The target was a Nif11-like leader peptide domain-containing protein from Xanthomonadaceae: MTQFNIRLDQRLDDLATFERRLQAQDPAALADTDASDILRVSTSLGEDEIAASLRMAGHTGETVQIERQASTCCGGCGG

The starting binder was an antibody Fv: VH: EVQLVQSGAEVKKPGESLKISCKGSGYTFTGFMIGWVRQMPGKGLEWMGMIAPIFDKKYYSEKFKVQVTISADKSISTAYLQWSSLKASDTAMYYCARTGGISSLYYGYWGQGTLVTVSS VL: DIVMTQTPLSLSVTPGQPASISCRSSQSLVDSDGNTYLHWYLQKPGQSPQLLIYEVSNRASGVPDRFSGSGSGTDFTLKISRVEAEDVGVYYCMQSLQRLFTFGQGTKVEIK

Co-folded model of the target and the binder:
């Protein structure tokens, strides 16, 4: 799973529906909003799939910043 | 190698609190979910709930959601199962289990179990 | 909650003979992604459970090919083509649809 931090001009109207759309493609996918109002996504999906799900929620191109977070260590590292 | 090591057996009295642990090693802790499963003496497996530590996201069986608290500490790769007030009916073996693969929703790795005995 | 019903709850098998365990769910285990979220576990005496089969028919690593899973929708079967002494224990089906998991009651397998 990879974490993505997503900055939007406007908040998602329905986080639960957005999460369910991700889960239709990656059943282990998660989405939440942190204390700083950043949309966080944990998924094995790529940015293109995440962007497509955001477009379906009304968030398009130029106003959406998807930032892949640094991957964790391999071989048994915890983070 | 993936390992889940649970805390040791507990003997408690009704009304006492308890927090048991499940420490994961050999993998990236935040990449997977940890579930808790109860097995009462002589009985089958009962799913209690699970946690996705990356966002502290919790899922509970309706039966257990008001009886226990599931939590995790990412800094030490440990999941917890906690009671605020134990009952004799909480006497059971408790297993933790990790999801089998990155996008998987099934348990591929299991802890050794923690026996909890609650008696007057 | 999705109810998982196993039959039989107990069976005795002569070594080398086949065994079959049925699992039925109260609703379809097929999700919108087309995958089916039904899995099988074995708990040998005195041990933690172990994964046998995931997503209906995929054997977990190290599981012998005498174990096979099949089924669709709400009806699923675990088969052991030739039961060996090491196969004794309790077999559980589990559904994992929508992150609220449920085990079946278990099927105890003994050697006759």
């Amino acid at each position: 799973m990879t974490q993505f931090n997503i900055r939007l001009d406007q908040r998602l109207d329905d986080l639960a529906t957005f999460e369910r759309r991700l889960q239709a493609q990656d059943p282990a996918a998660l989405a939440d909003t942190d204390a700083s109002d950043i949309l966080r996504v944990s998924t094995s999906l790529g940015e293109d799939e995440i962007a497509a799900s955001l477009r379906m929620a009304g968030h398009t191109g130029e106003t959406v910043q998807i930032e892949r977070q640094a991957s964790t260590c391999c071989g048994g590292c915890g983070g | 190698e993936v390992q889940l090591v649970q805390s040791g057996a507990e003997v408690k009295k009704p009304g006492e609190s308890l927090k048991i642990s499940c420490k994961g090693s050999g993998y990236t802790f935040t990449g997977f979910m940890i579930g808790w499963v109860r097995q009462m003496p002589g009985k089958g497996l009962e799913w209690m709930g699970m946690i996705a530590p990356i966002f502290d996201k919790k899922y509970y069986s309706e039966k257990f959601k008001v009886q226990v608290t599931i939590s995790a500490d990412k800094s030490i790769s440990t999941a917890y199962l906690q009671w605020s007030s134990l009952k004799a009916s909480d006497t059971a073996m408790y297993y933790c289990a990790r999801t089998g693969g990155i996008s998987s929703l099934y348990y591929g790795y299991w802890g050794q179990g923690t026996l909890v005995t609650v008696s007057s | 909650d999705i109810v998982m019903t196993q039959t039989p709850l107990s069976l005795s098998v002569t070594p080398g003979q086949p065994a079959s365990i049925s699992c039925r769910s109260s609703q379809s285990l097929v999700d919108s992604d087309g995958n089916t979220y039904l899995h099988w576990y074995l708990q040998k005496p005195g041990q933690s459970p172990q994964l046998l089969i995931y997503e209906v028919s995929n054997r977990a690593s190290g599981v012998p090919d005498r174990f096979s899973g099949s089924g669709s929708g709400t009806d699923f079967t675990l088969k052991i083509s030739r039961v060996e002494a090491e196969d004794v224990g309790v077999y559980y089906c589990m559904q994992s649809l929508q992150r609220l998991f449920t085990f079946g009651q278990g099927t105890k397998v003994e050697i006759k």

The site centred on a target loop, Asp26 to Ala29, with Glu19, Gln23 and Ala24 in a helix, Gln3, Leu30, Asp32 and Arg40 to Ser42 in strands, and Met1 and Ser44 in other loops. Numbering is sequential along each chain. Antibody residues are marked heavy or light, and all others belong to the target. Every structure and outcome here was computed, and none came from an assay. Each design was built on and compared with the reference, the best design so far, and its substitutions were kept only if it ranked higher.

The first design was heavy Tyr27Asn + heavy Ser104Tyr. The tyrosine had grazed Gly76 and Cys77, and the serine Ala28. Computed binding went down. No reliable structure emerged to show which substitution was responsible.

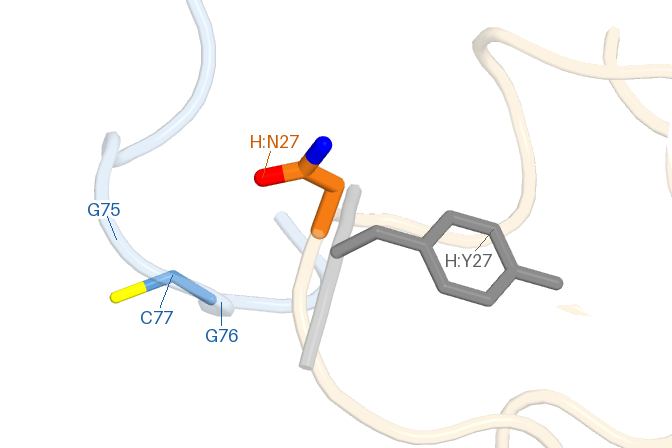
Heavy Tyr27Asn is overlaid on the reference pose near Gly76 and Cys77, with the old side chain gray, the new one orange and the target blue. These views use one predicted model apiece and draw its polar contacts as dashes; the text follows the consensus of the predictions, so the two can differ.

Heavy Gly26Ala + heavy Ile54His changed a glycine that brushed Gly76 and an isoleucine that rested against Ser42. The design ranked lower. Its geometry was uncertain, but a polar ring may have fitted the strand less well than isoleucine.

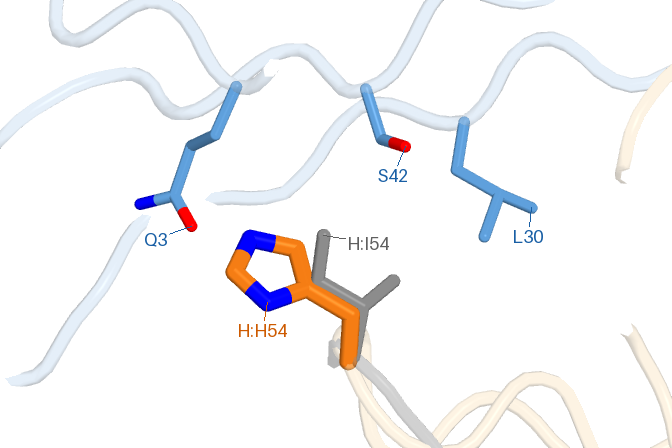
Heavy Ile54His is overlaid on the reference pose beside Gln3, Leu30 and Ser42.

Heavy Leu105Tyr replaced a CDR-H3 leucine lying against Pro27. This was predicted to weaken binding. The tyrosine could not be placed with confidence, and was perhaps too large for the space beside the proline.

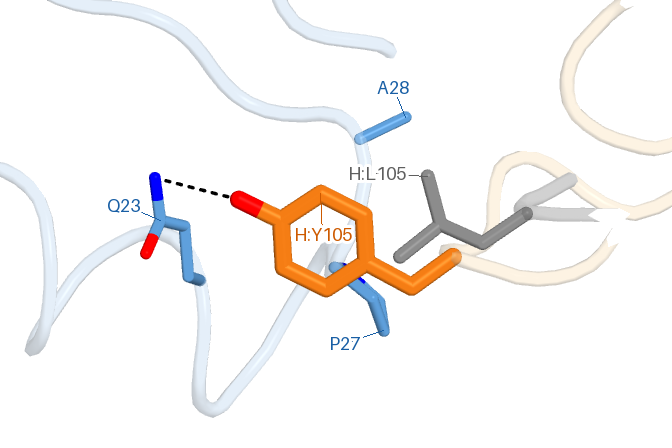
Heavy Leu105Tyr is shown with Gln23, Pro27 and Ala28.

Heavy Ser103Ile altered a serine that hydrogen-bonded to Asp26 and Ser44. The modelled interaction got weaker, with no dependable pose. Isoleucine has no hydroxyl, so the loss of those bonds was a likely cause.

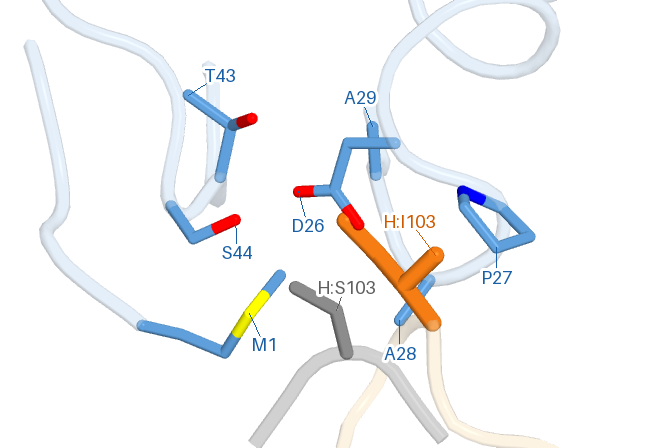
Heavy Ser103Ile is superimposed on the reference pose near Asp26 and Ser44.

Light Arg99Ile exchanged a CDR-L3 arginine that lay against Gln23 and Ala28 and hydrogen-bonded to the backbone of Pro27 and Ala29. The result was a predicted loss. The new contacts were unclear, but a short hydrocarbon presumably could not replace arginine's long reach to backbone carbonyls.

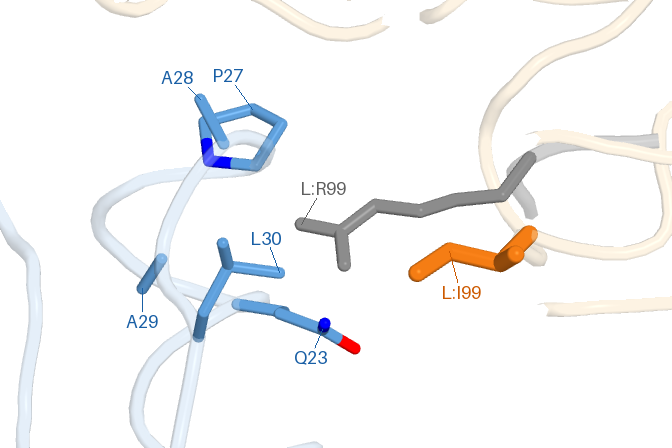
Light Arg99Ile appears with Gln23 and Pro27 to Leu30.

Heavy Gly26Leu + heavy Ser103Thr changed the glycine near Gly76 and the serine bonded to Asp26 and Ser44. Computed binding fell, and the pose was uncertain. Threonine keeps a hydroxyl, so its added methyl may have crowded the site, or CDR-H1 may have needed glycine's flexibility.

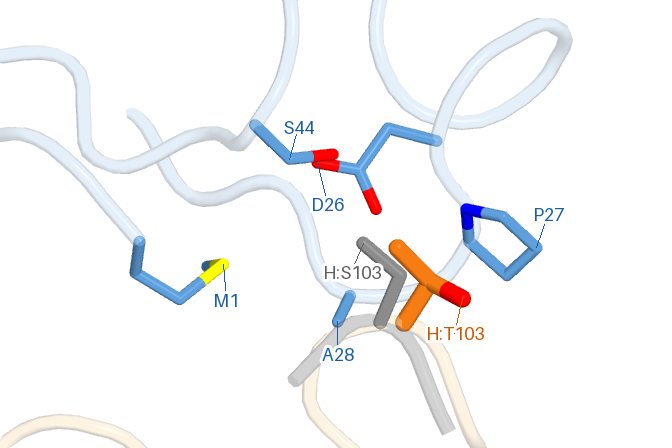
Heavy Ser103Thr is shown with Asp26, Pro27 and Ser44.

In heavy Leu105Asn + light Ser32Phe, the leucine had contacted Pro27, while the serine had scarcely reached Ala24. The pair ranked lower and gave no trustworthy model. An amide may have suited the nonpolar proline ring poorly, although the bulky phenylalanine could also have contributed.

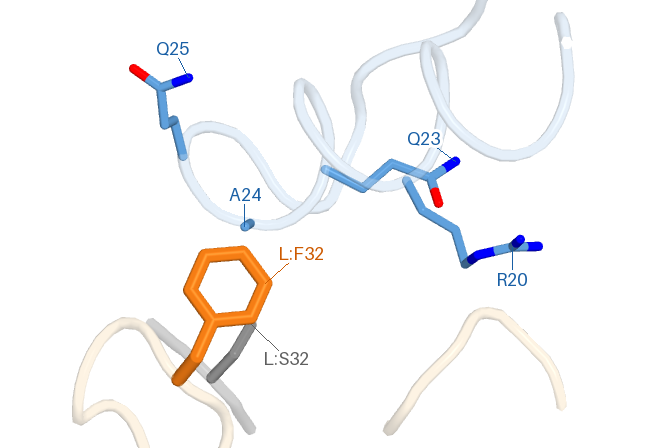
Light Ser32Phe is overlaid on the reference pose near Gln23, Ala24 and Gln25.

Heavy Phe29Thr + light Tyr37Leu replaced a phenylalanine with no consistent target contact and a tyrosine set against Pro27. The modelled interaction weakened, leaving the arrangement unresolved. Aromatic rings pack well against proline, so that loss may have mattered, as may a loss of internal support for CDR-H1.

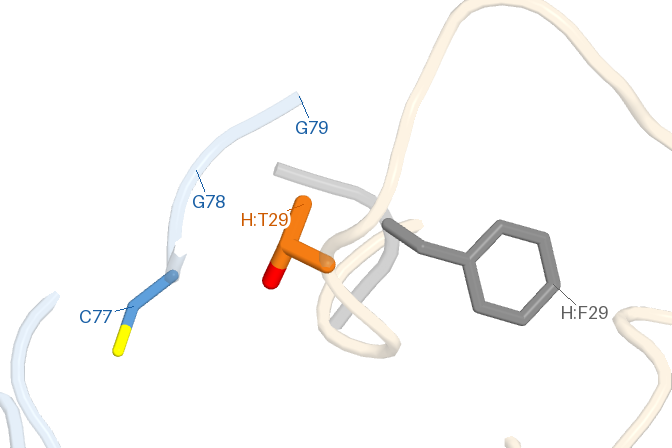
Heavy Phe29Thr appears with Cys77, Gly78 and Gly79.

Heavy Gly31Asp + heavy Ser104Thr changed residues that only skimmed Met1 and Ala28, respectively. Computed binding went up, and this design became the reference. The aspartate packed against Met1 and hydrogen-bonded to its backbone, the threonine still only skimmed Ala28, and heavy Met33 gained contact with Ala28. The bond to Met1 was a plausible source of the gain, though neither substitution was made alone.

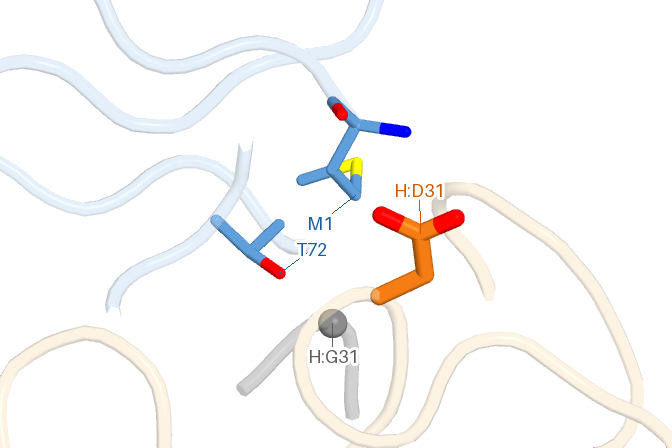
Heavy Gly31Asp is shown with Met1 and Thr72.

Heavy Asp31Ile then replaced the aspartate that engaged Met1. The design ranked lower. It yielded no firm structure, but the outcome suggested that this position benefited from a hydrogen-bonding group more than from bulk.

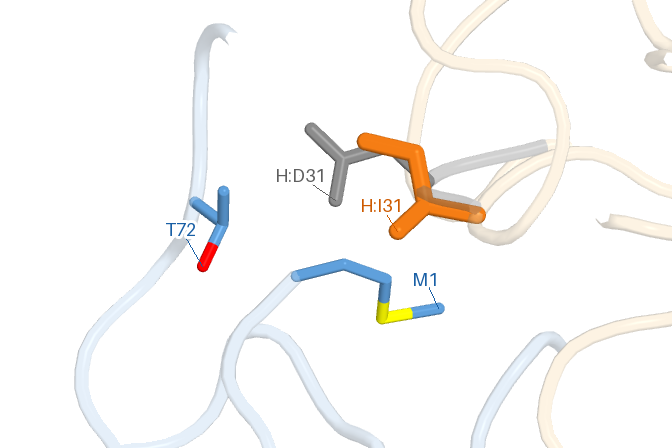
Heavy Asp31Ile is shown with Met1 and Thr72.

Heavy Thr30Leu + light Arg99Ile exchanged a threonine hydrogen-bonded to Thr72 and the arginine that held the central loop's backbone. A large predicted loss followed. The pose was unreliable, but both new side chains were nonpolar, and lost hydrogen bonds at either position could have contributed.

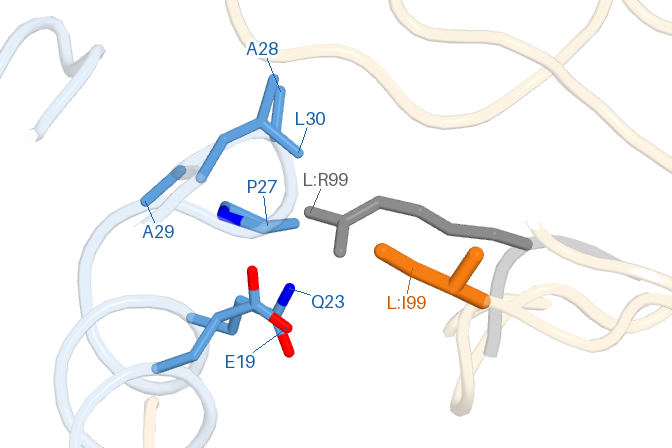
Light Arg99Ile appears with Glu19, Gln23 and Pro27 to Leu30.

Heavy Thr104Ser + heavy Leu105Thr altered the threonine just reaching Ala28 and the leucine on Pro27. Computed binding went down sharply, without a settled pose. Serine had been present in the starting design, so reduced nonpolar cover for Pro27 seemed the likelier cause, though the effects were not separated.

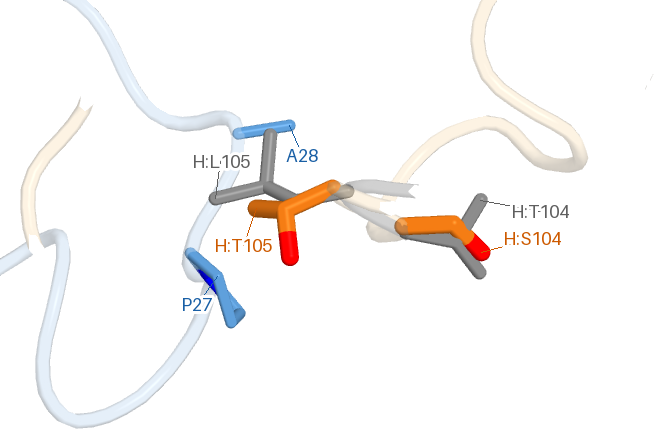
Heavy Thr104Ser + heavy Leu105Thr is shown with Pro27 and Ala28.

Heavy Thr104Leu changed only the threonine at the fringe of Ala28. It ranked far lower and gave no credible pose. So faint a contact did not explain the result. Since tyrosine here had also accompanied a predicted loss, the shape of CDR-H3 may have depended on a small polar residue.

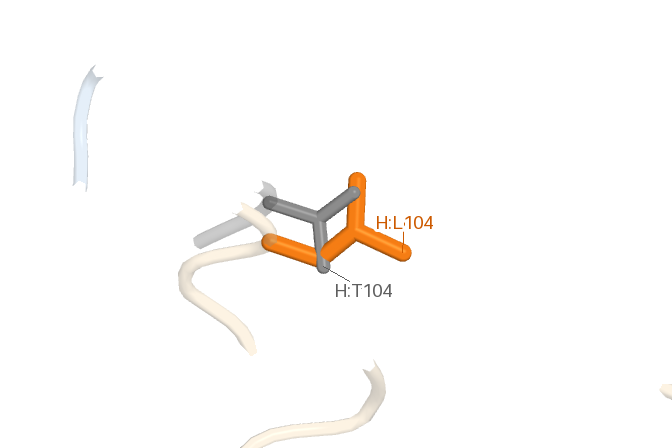
Heavy Thr104Leu is shown with no target residue near enough to draw.

Heavy Phe55Arg replaced the CDR-H2 ring that sat among Gln3, Leu30, Asp32, Arg40, Val41 and Ser42. The modelled interaction got much weaker. The new side chain's position was uncertain, but it probably could not match the ring's broad packing across the strands, and Arg40 may have repelled its charge.

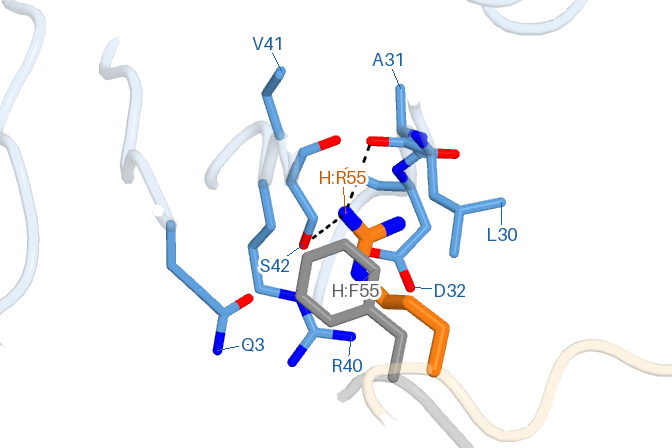
Heavy Phe55Arg appears among Gln3, Leu30, Asp32 and Arg40 to Ser42.

Heavy Leu105Phe + light Arg99Ala changed two partners of Pro27, the leucine against it and the arginine bonded to its backbone. This was predicted to weaken binding greatly. No clear structure resulted, but crowding by the ring and loss of the arginine's bonds were both plausible.

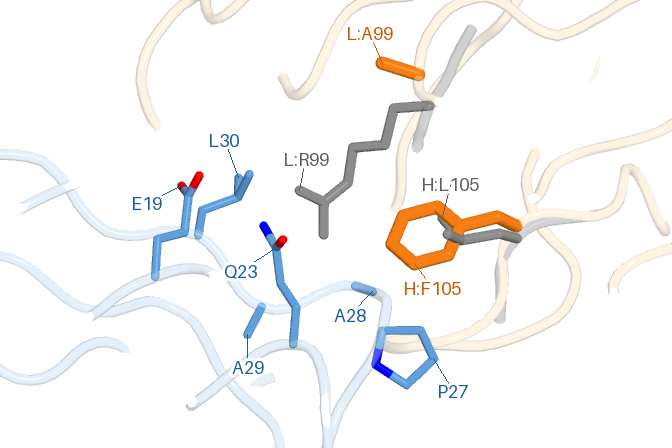
Heavy Leu105Phe + light Arg99Ala is overlaid on the reference pose near Gln23 and Pro27 to Leu30.

Heavy Lys57Thr + heavy Leu105Ile also changed the leucine on Pro27. The lysine, salt-bridged to Glu19 in the starting design, by now only grazed Glu19 and Leu30. The outcome was a predicted gain, and both substitutions entered the reference. Threonine packed against Leu30, as did heavy Ala52, while isoleucine kept the Pro27 contact. Closer packing around Leu30, a better aliphatic fit at Pro27, or both may have been responsible.

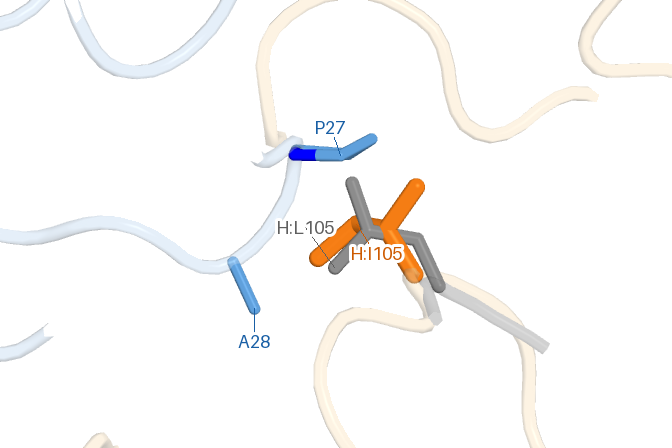
Heavy Leu105Ile is shown with Pro27 and Ala28.

Heavy Met33Trp replaced a CDR-H1 methionine resting on Ala28. The modelled interaction got stronger, making this the reference. Tryptophan reached both Ala28 and Leu30, although heavy Ala52 lost its Leu30 contact. The broad indole probably covered this nonpolar patch more fully than methionine had.

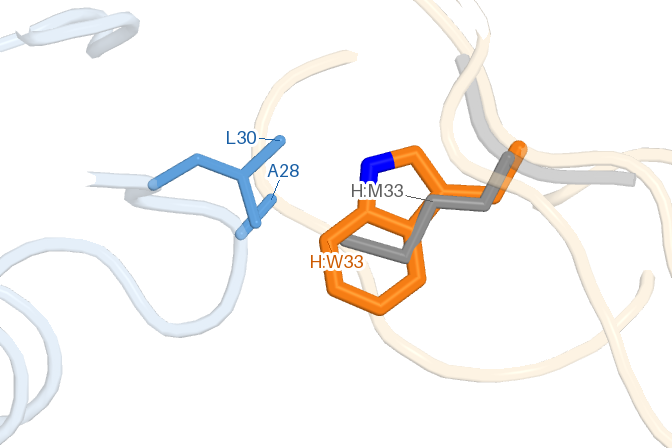
Heavy Met33Trp is shown with Ala28 and Leu30.

Heavy Ile102Pro + heavy Ile105Thr changed one isoleucine against Met1 and another now against Pro27 and Ala28. The design ranked far lower. Proline still met Met1 and threonine still met Pro27, but the threonine missed Ala28, and light Asp33 lost its contact with Ala24. Proline may have distorted CDR-H3, or threonine may have offered too little nonpolar surface.

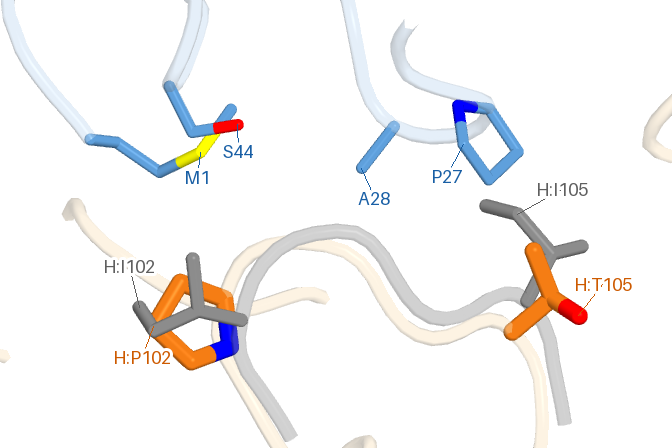
Heavy Ile102Pro + heavy Ile105Thr appears with Met1, Pro27, Ala28 and Ser44.

The best design carried heavy Gly31Asp + heavy Met33Trp + heavy Lys57Thr + heavy Ser104Thr + heavy Leu105Ile, and ranked far higher than the start in predicted binding, with a confidently modelled interface: VH: EVQLVQSGAEVKKPGESLKISCKGSGYTFTDFWIGWVRQMPGKGLEWMGMIAPIFDTKYYSEKFKVQVTISADKSISTAYLQWSSLKASDTAMYYCARTGGISTIYYGYWGQGTLVTVSS VL: DIVMTQTPLSLSVTPGQPASISCRSSQSLVDSDGNTYLHWYLQKPGQSPQLLIYEVSNRASGVPDRFSGSGSGTDFTLKISRVEAEDVGVYYCMQSLQRLFTFGQGTKVEIK

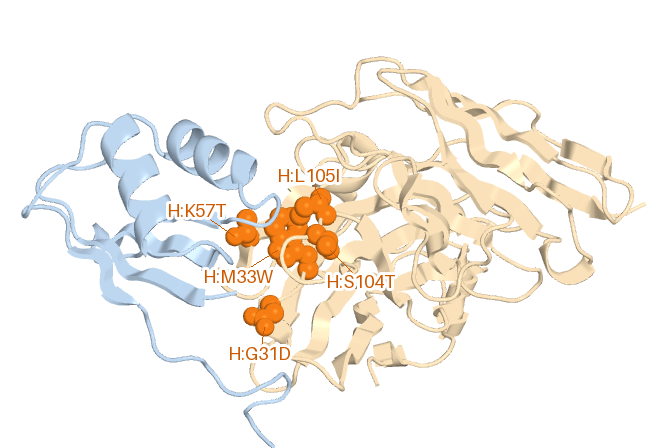
The final complex is shown with the target pale blue, the binder pale orange and the substituted side chains as orange spheres.

The predictions favored close nonpolar packing over Pro27, Ala28 and Leu30. This came from tryptophan at heavy 33, a medium aliphatic side chain at heavy 105, tyrosine at light 37 and a compact threonine at heavy 57. Heavy Phe55 spanned the strands, with heavy Ile54 beside it, and heavy Ile102 lay against Met1. Around this packing, the models favored specific hydrogen bonds: heavy Asp31 to the Met1 backbone, heavy Ser103 to Asp26 and Ser44, and light Arg99 to the backbone of Pro27 and Ala29. They disfavored nonpolar replacements for those hydrogen-bonding residues, arginine at heavy 55, bulk at heavy 104 and aromatic rings at heavy 105. Polar residues at heavy 105 also appeared unfavorable, although that evidence came only from paired substitutions.